The nanobody in this run covers a mostly helical surface of a DNA-directed RNA polymerase from Paenibacillaceae, or possibly of a single domain of it. Two stretches of the target meet there, with hydrophobic side chains lying among charged and polar ones. Every structure here is a prediction, and each effect on binding is judged by computation from the modelled interface, without measurement.

Target sequence: MRDVMELIQLAQKGDHEAEIELINRYEPLINKYARYNGIINEDCKQQMVLEFIMAIRRFDLSRYNYKKEEGFKKQPSID

Starting nanobody: QVQLQESGGGLVQPGGSLRLSCAASGTTYKLYLIGWYRQAPGKERELVASINFFGSTFYAESVEGRFTISRDNVKNTLYLQMNSLKPEDTAMYYCRDVIFDSWGQGTQVTVSS

Predicted structure:
Amino acid sequence: MRDVMELIQLAQKGDHEAEIELINRYEPLINKYARYNGIINEDCKQQMVLEFIMAIRRFDLSRYNYKKEEGFKKQPSID
Amino acid sequence: QVQLQESGGGLVQPGGSLRLSCAASGTTYKLYLIGWYRQAPGKERELVASINFFGSTFYAESVEGRFTISRDNVKNTLYLQMNSLKPEDTAMYYCRDVIFDSWGQGTQVTVSS
Repeated sequence: MRDVMELIQLAQKGDHEAEIELINRYEPLINKYARYNGIINEDCKQQMVLEFIMAIRRFDLSRYNYKKEEGFKKQPSID
Repeated sequence: QVQLQESGGGLVQPGGSLRLSCAASGTTYKLYLIGWYRQAPGKERELVASINFFGSTFYAESVEGRFTISRDNVKNTLYLQMNSLKPEDTAMYYCRDVIFDSWGQGTQVTVSS
């Protein structure tokens, strides 16, 4: 299982395999937010996947890598 | 659920061309995050080409410049134009919708003299 931070970095650079892997790995979370009245709505799932991808693109890796360069590391948060 | 059906595979000589089609049907008609994968005998399934949510295309290094992915949203069909085919392109080719993790049954491409 590849490191999530590595996948995010690759996805931000346009790597489709990393983007697909992140979506696959986080599918339970995506499905949780795509559920409407106890049922996964197809249009909602498509929208939640888009929102997930946009969150990946906005993720600030510099805070994570700052500790690594100066000896500190902090886990990222993803909505 | 989306259902995917590949077609257009076959036997072709090196240097030849084939055009694969993937027709989508079911309750989902939008082909977001859709791509072509292939699996040669004794090898793992690999991503060959894909289109993301933003319409950006990806190609594996081994096929770049020879293969072209496209989609027709009116027909709900994904295409793979395969030119300058080589024996190493011989594989079962699958289309996949990433969002719903749906796979077609595959279409065989065999490149042999």

Numbering runs sequentially along each chain, with no antibody scheme. At the outset, the nanobody's CDR2 lies against target H16 and the helical face from V49 to R57, while CDR3 reaches target I20 and the stretch from E42 to V49. All mutations are in the nanobody, and each variant is built on and compared with the incumbent, the best design so far.

## Variant 1: F54Y and T57A

In CDR2, F54 rests on target L50, I53, M54 and R57, while T57 only grazes target H16. Together the mutations are predicted to be damaging. No reliable pose emerges, so the effect of the added hydroxyl cannot be separated from that of losing the threonine.

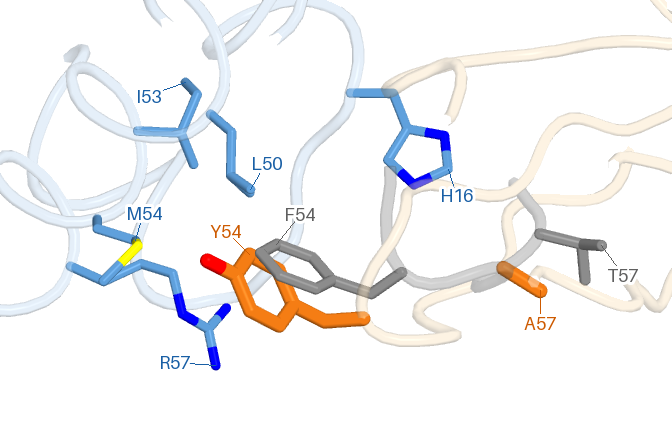
F54Y and T57A near target H16, L50, I53, M54 and R57, with old side chains gray, new ones orange and target residues blue. Here and below, any dashes link polar atoms that lie close in one sampled model; the text follows the consensus of the predictions, so the two can differ.

## Variant 2: F54I

The same ring, spanning target L50, I53, M54 and R57, now becomes a branched aliphatic side chain. This is predicted to be tolerated, though without a gain that would displace the incumbent. I54 keeps only target R57, but the backbone of nanobody K30 gains a hydrogen bond to target Q46, which may offset the lost packing.

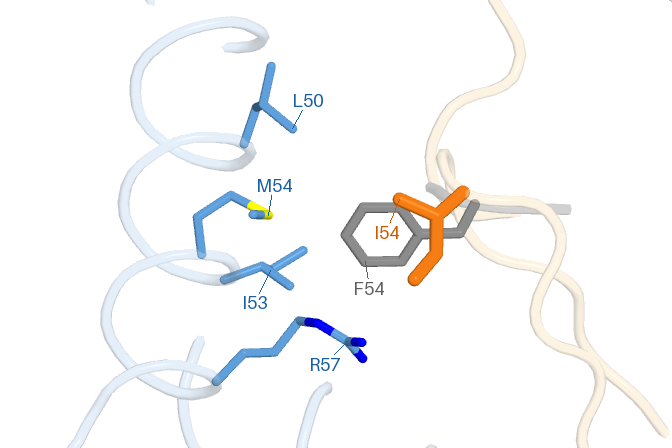
F54I beside target L50, I53, M54 and R57.

## Variant 3: F53S and F54V

F53 lies on target V49, L50 and I53, next to F54 on its own patch. With both rings replaced, the variant ranks lower. Its placement is uncertain, plausibly because two small side chains cover too little of this hydrophobic face.

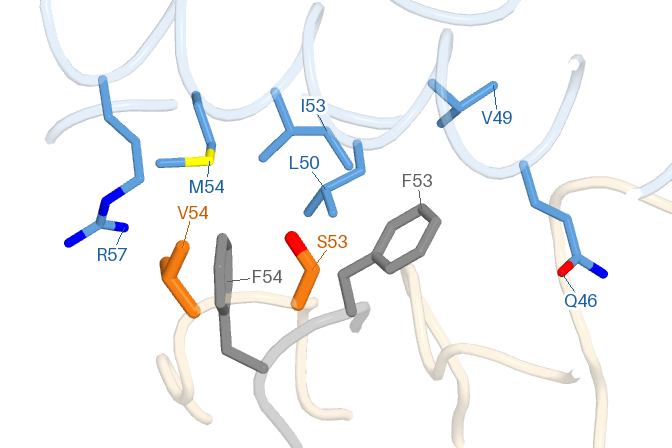
F53S and F54V with target Q46, V49, L50, I53, M54 and R57.

## Variant 4: Y32D, L33P and F53K

In CDR1, Y32 contacts target Q46 and L33 skims target E19, I23 and I53; F53 covers target V49, L50 and I53. The combination is predicted to diminish binding, and the model finds no convincing arrangement. Charges near hydrophobic surface or a proline constraining the loop could be responsible.

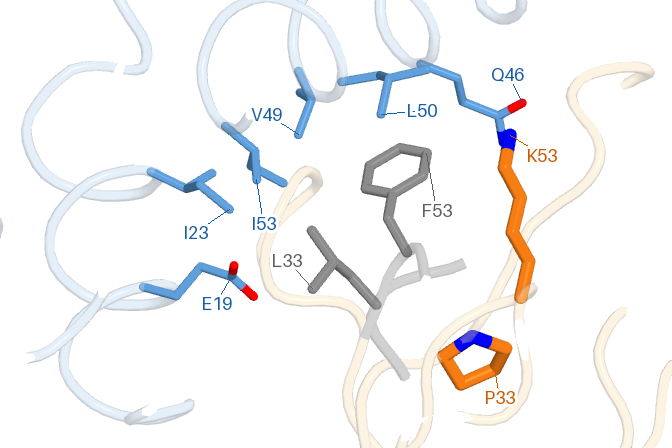
F53K and L33P, laid onto the earlier design's pose, near target E19, I23, Q46, V49, L50 and I53.

## Variant 5: L33R, I51R and F58K

L33 is at the fringe of target E19, I23 and I53. In CDR2, I51 brushes target H16 and F58 leans against it. The variant is predicted to bind more weakly and has no dependable pose. Despite the acidic target residues nearby, three long, charged side chains may be hard to accommodate.

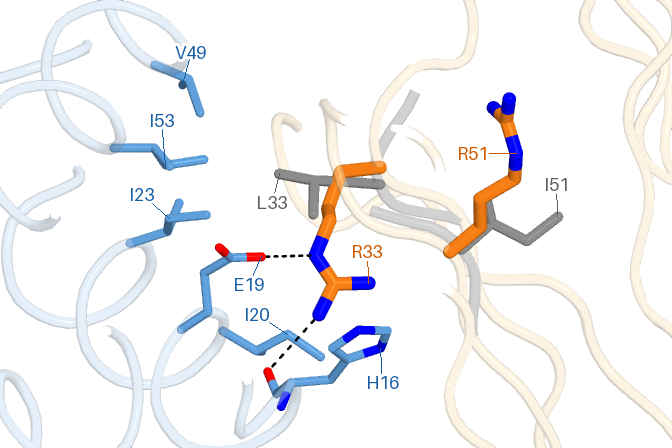
L33R and I51R near target H16, E19, I20, I23, V49 and I53.

## Variant 6: T27R, L31P and I99V

Neither T27 nor L31 in CDR1 makes a steady contact. I99 in CDR3 sits against target K45, Q46 and V49, its backbone hydrogen-bonded to K45. This set is predicted to boost binding greatly, and it becomes the incumbent.

R27 forms salt bridges with target E42 and D43, P31 lightly touches target Q46, and V99 preserves the isoleucine's contacts. Nanobody Y32 also trades its packing on target Q46 for packing on E19 and I23, with a hydrogen bond to E19. Charge pairing and a reseated CDR1 are both plausible contributors, but no mutation can be credited individually.

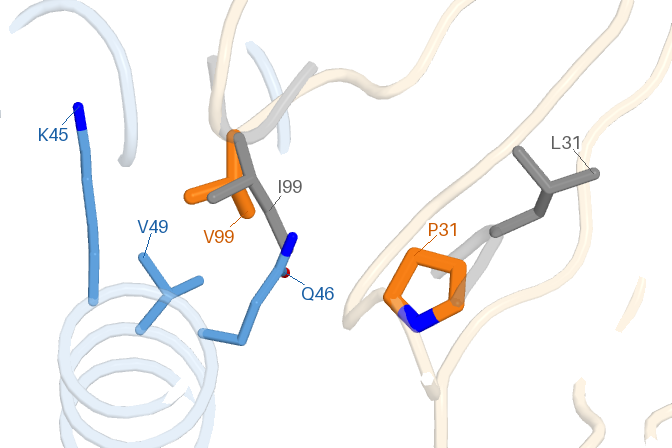
I99V and L31P beside target K45, Q46 and V49.

## Variant 7: F58I

In the new incumbent, F58 lies across target D15, H16 and E17, where a loop enters a helix. Isoleucine here is predicted to be severely damaging, and the complex cannot be modelled with confidence. A branched, purely aliphatic side chain may be a poor match for this polar corner.

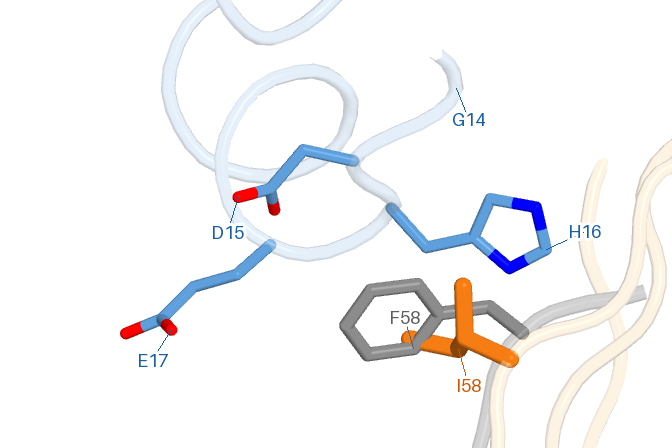
F58I next to target G14, D15, H16 and E17.

## Variant 8: F100L

F100 in CDR3 packs against target E42, K45 and Q46. The leucine variant ranks higher and takes over as incumbent. L100 retains only target E42, and two other contacts lapse, nanobody L47 with target E17 and F58 with target D15. A smaller side chain might settle more easily on this polar surface, but the contacts do not explain the gain.

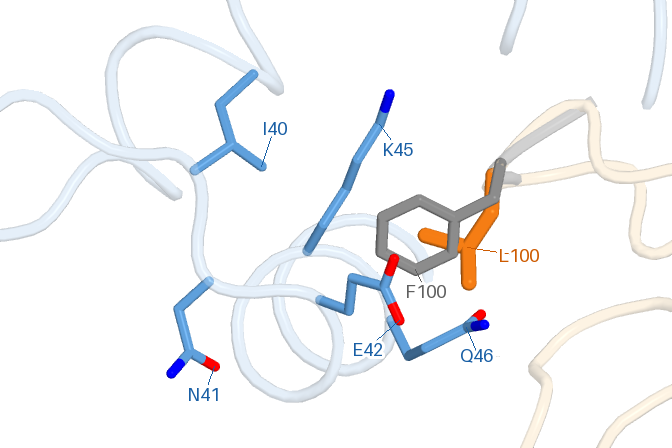
F100L with target I40, N41, E42, K45 and Q46.

## Variant 9: S56L, V99M and L100H

S56 in CDR2 hydrogen-bonds to target H16 through both backbone and side chain. V99 holds target K45, Q46 and V49, and L100 touches target E42. Much weaker binding is predicted, with no trustworthy pose. Losing the serine hydroxyl and lengthening residue 99 are both possible causes, and the histidine's part is unknown.

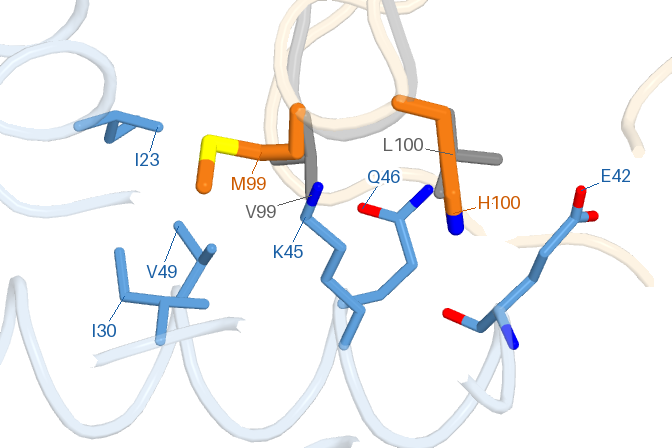
V99M and L100H, laid onto the earlier design's pose, near target I23, I30, E42, K45, Q46 and V49.

## Variant 10: L33I

L33 now packs on target H16 and I20. Swapping it for its isomer leaves predicted binding essentially unchanged, and the incumbent stays. I33 reaches the same two residues, suggesting that either shape serves at this size.

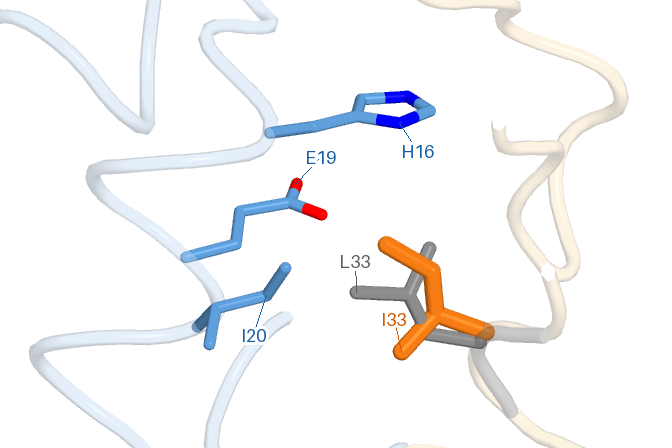
L33I beside target H16, E19 and I20.

## Variant 11: Y32H, F53Y and F54L

Y32 by now bridges both target stretches, packing on E19, I23, V49, L50 and I53, with a hydrogen bond to E19 and a backbone one to Q46. F53 contacts target L50, and F54 target L50 and R57. The triple mutant ranks lower.

H32 keeps both hydrogen bonds but no longer packs on target E19 or I23. Y53 stays on target L50, while L54 moves to target M54 and R57. Nanobody R27 regains salt bridges to target E42 and D43, absent in the incumbent, and F58 recovers target D15. Reduced hydrophobic coverage may outweigh these gains.

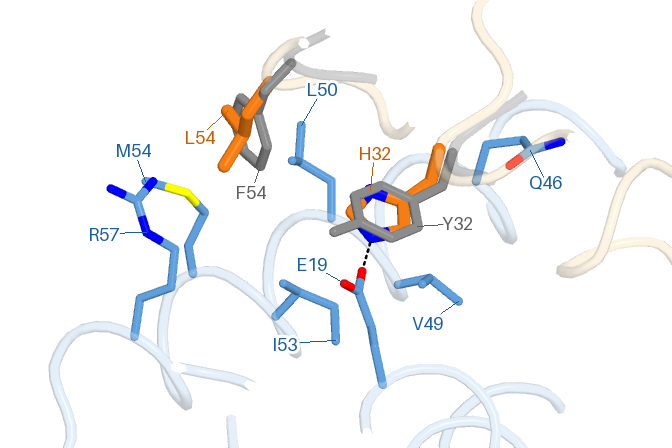
Y32H and F54L with target E19, Q46, V49, L50, I53, M54 and R57.

## Variant 12: L33V

This mutation takes one carbon from the side chain that meets target H16 and I20. It is predicted to diminish binding sharply. V33 has no steady contact with the target. Since isoleucine is tolerated, the problem is probably reach rather than branching.

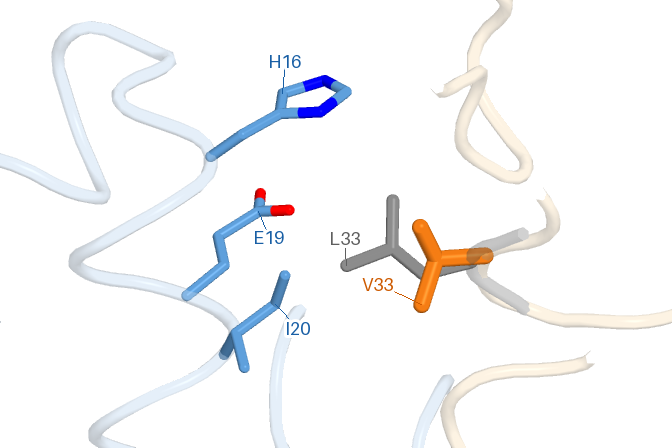
L33V near target H16, E19 and I20.

## Variant 13: I51N and F58N

I51 is in marginal contact with target H16, and F58 rests on target H16 and E17. The pair is predicted to be advantageous and is carried forward as the incumbent.

N51 remains marginal, whereas N58 packs on target H16 and hydrogen-bonds to the backbone of target G14 and H16. Elsewhere in the nanobody, S50 gains packing on target H16 and R27 a salt bridge to target D43, while S56 loses its backbone bond to H16. An amide suits exposed backbone in a way that isoleucine cannot, so N58 is the likelier contributor, although it is not tested alone.

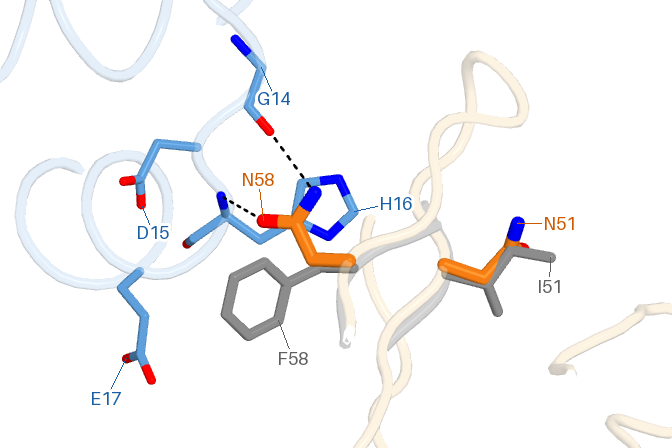
F58N and I51N beside target G14, D15, H16 and E17.

## Variant 14: F53P

F53 has a single partner in this incumbent, target L50. With proline there, the nanobody is predicted to bind more weakly. P53 scarcely reaches L50, and new packing of F54 on target I53 apparently does not compensate. Proline may also restrict the CDR2 turn.

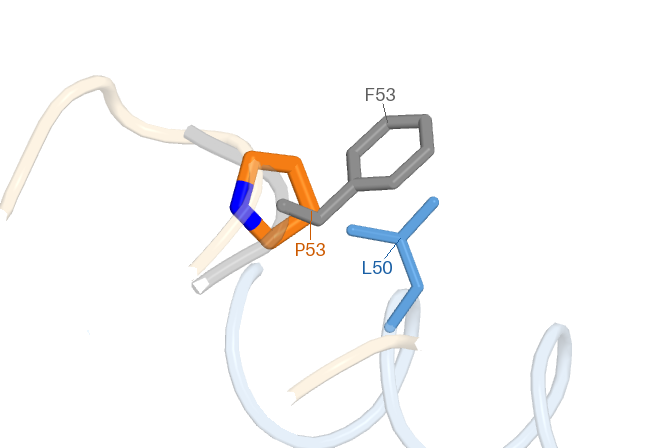
F53P next to target L50.

## Variant 15: V99Q

V99 nestles against target K45, Q46 and V49, with its backbone bonded to K45. The glutamine variant ranks far lower. Q99 keeps target Q46 and V49 but loses K45 altogether. Also gone are the backbone bonds from nanobody V2 to target E42 and from Y32 to target Q46, along with R27's salt bridge; V98 gains packing on target I23. Such scattered losses suggest that the longer, polar side chain unseats this side of the interface.

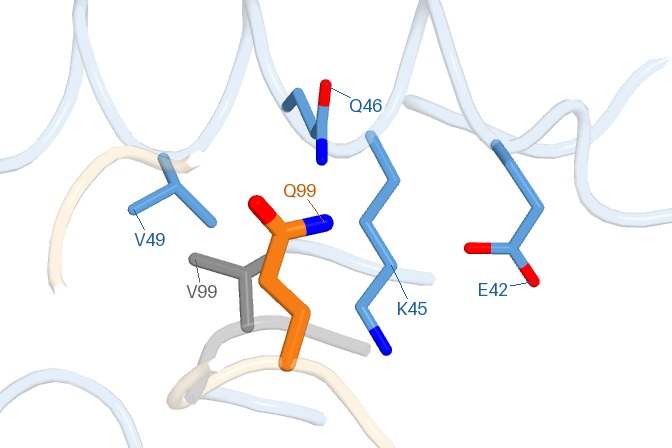
V99Q with target E42, K45, Q46 and V49.

## Variant 16: S50Q, S56L and V99L

S50 and S56 both hydrogen-bond to target H16, which S50 also packs against, and V99 occupies its site on target K45, Q46 and V49. The three mutations are predicted to be very damaging, and no pose is well supported. Bulkier replacements for the serines may crowd the histidine, or leucine may fit poorly where valine and isoleucine sit.

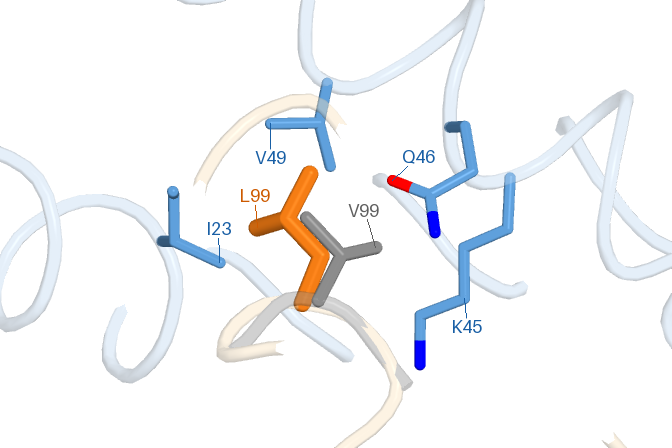
V99L, laid onto the earlier design's pose, near target I23, K45, Q46 and V49.

## Variant 17: F54K

F54 currently covers target L50, M54 and R57. A large drop in binding is predicted for lysine. K54 makes only glancing contact with R57, and nanobody R27 loses its salt bridge to target D43, as N52 does its hydrogen bond to target E19. Lost hydrophobic packing and a positive charge beside an arginine probably both count.

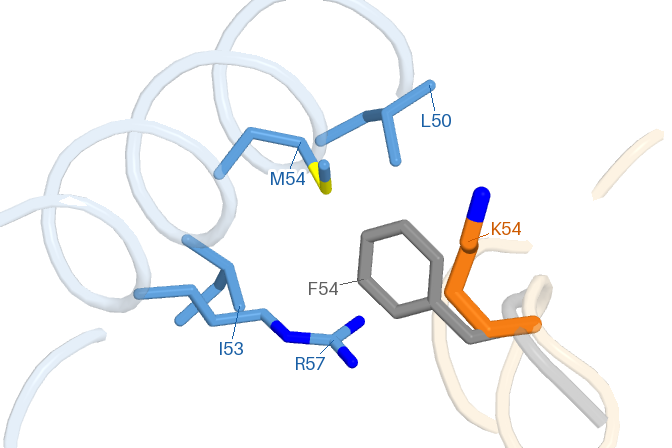
F54K beside target L50, I53, M54 and R57.

## Variant 18: F54S

Here the ring on target L50, M54 and R57 gives way to a small, neutral side chain. The variant ranks lower, though by less than the lysine did. S54 also just grazes R57, but the other contacts survive. This supports the idea that losing the packing has one cost and adding positive charge another.

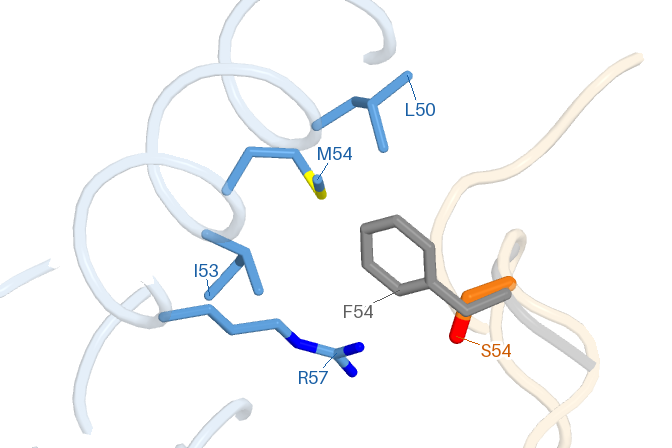
F54S beside target L50, I53, M54 and R57.

## Variant 19: Y32S and F53L

Y32 spans target E19, I23, V49, L50 and I53 and hydrogen-bonds to E19 and, by its backbone, Q46; F53 sits on target L50. The double mutant is predicted to bind far more weakly, and its docking is unresolved. Removing the well-connected tyrosine is the more obvious suspect, though F53L may contribute.

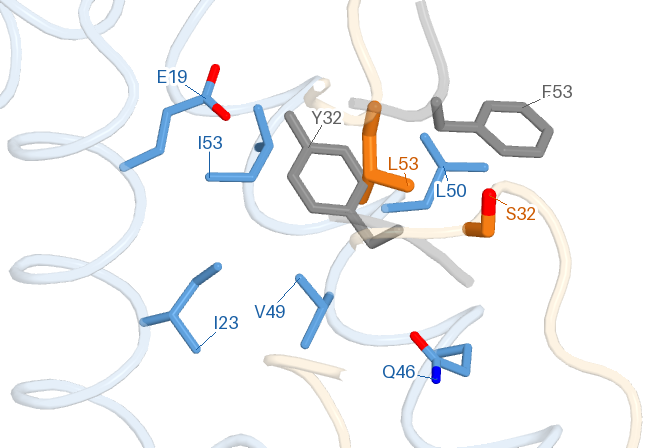
Y32S and F53L, laid onto the earlier design's pose, near target E19, I23, Q46, V49, L50 and I53.

## The resulting design

The best design is variant 13, which carries T27R, L31P, I51N, F58N, I99V and F100L. It is predicted to bind much more tightly than the starting nanobody, and its interface is modelled with confidence.

Final nanobody: QVQLQESGGGLVQPGGSLRLSCAASGRTYKPYLIGWYRQAPGKERELVASNNFFGSTNYAESVEGRFTISRDNVKNTLYLQMNSLKPEDTAMYYCRDVVLDSWGQGTQVTVSS

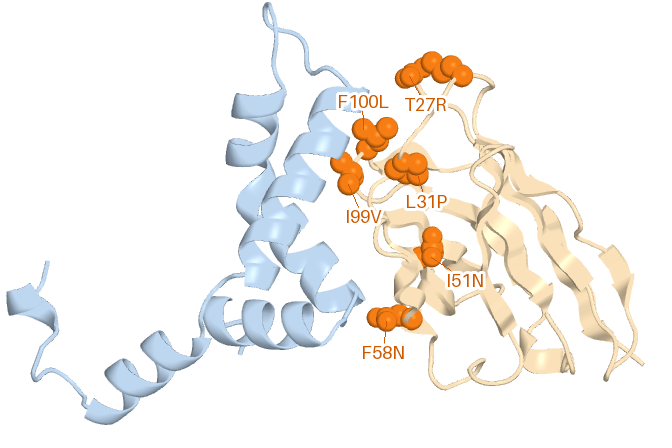
The whole final complex, with the target pale blue, the nanobody pale orange and the side chains that differ from the start as orange spheres.

The predictions favor a binder that covers the target's hydrophobic center with well-sized side chains. Tyrosine at nanobody position 32 links target I23 to V49, L50 and I53 while bonding to E19. Position 33 needs the reach of leucine or isoleucine to meet target H16 and I20, and V98 adds packing on I20. Phenylalanines at 53 and 54 cover target L50, M54 and R57, with isoleucine tolerated at 54 in the starting design. At 99, valine or isoleucine packs on target K45, Q46 and V49 and keeps the backbone bond to K45.

Around that center, the models favor small polar partners for target H16, namely S50, N52, S56 and N58, the last also bonding to the target's backbone. At the acidic edge, R27 can pair with target D43, though that bridge comes and goes, and leucine is preferred to phenylalanine at 100, beside target E42.

The predictions argue against valine at 33, proline at 53, lysine or serine at 54, isoleucine at 58 and glutamine at 99. Shrinking Y32 or enlarging the serines around target H16 also looks unfavorable, although that evidence comes only from combined mutations.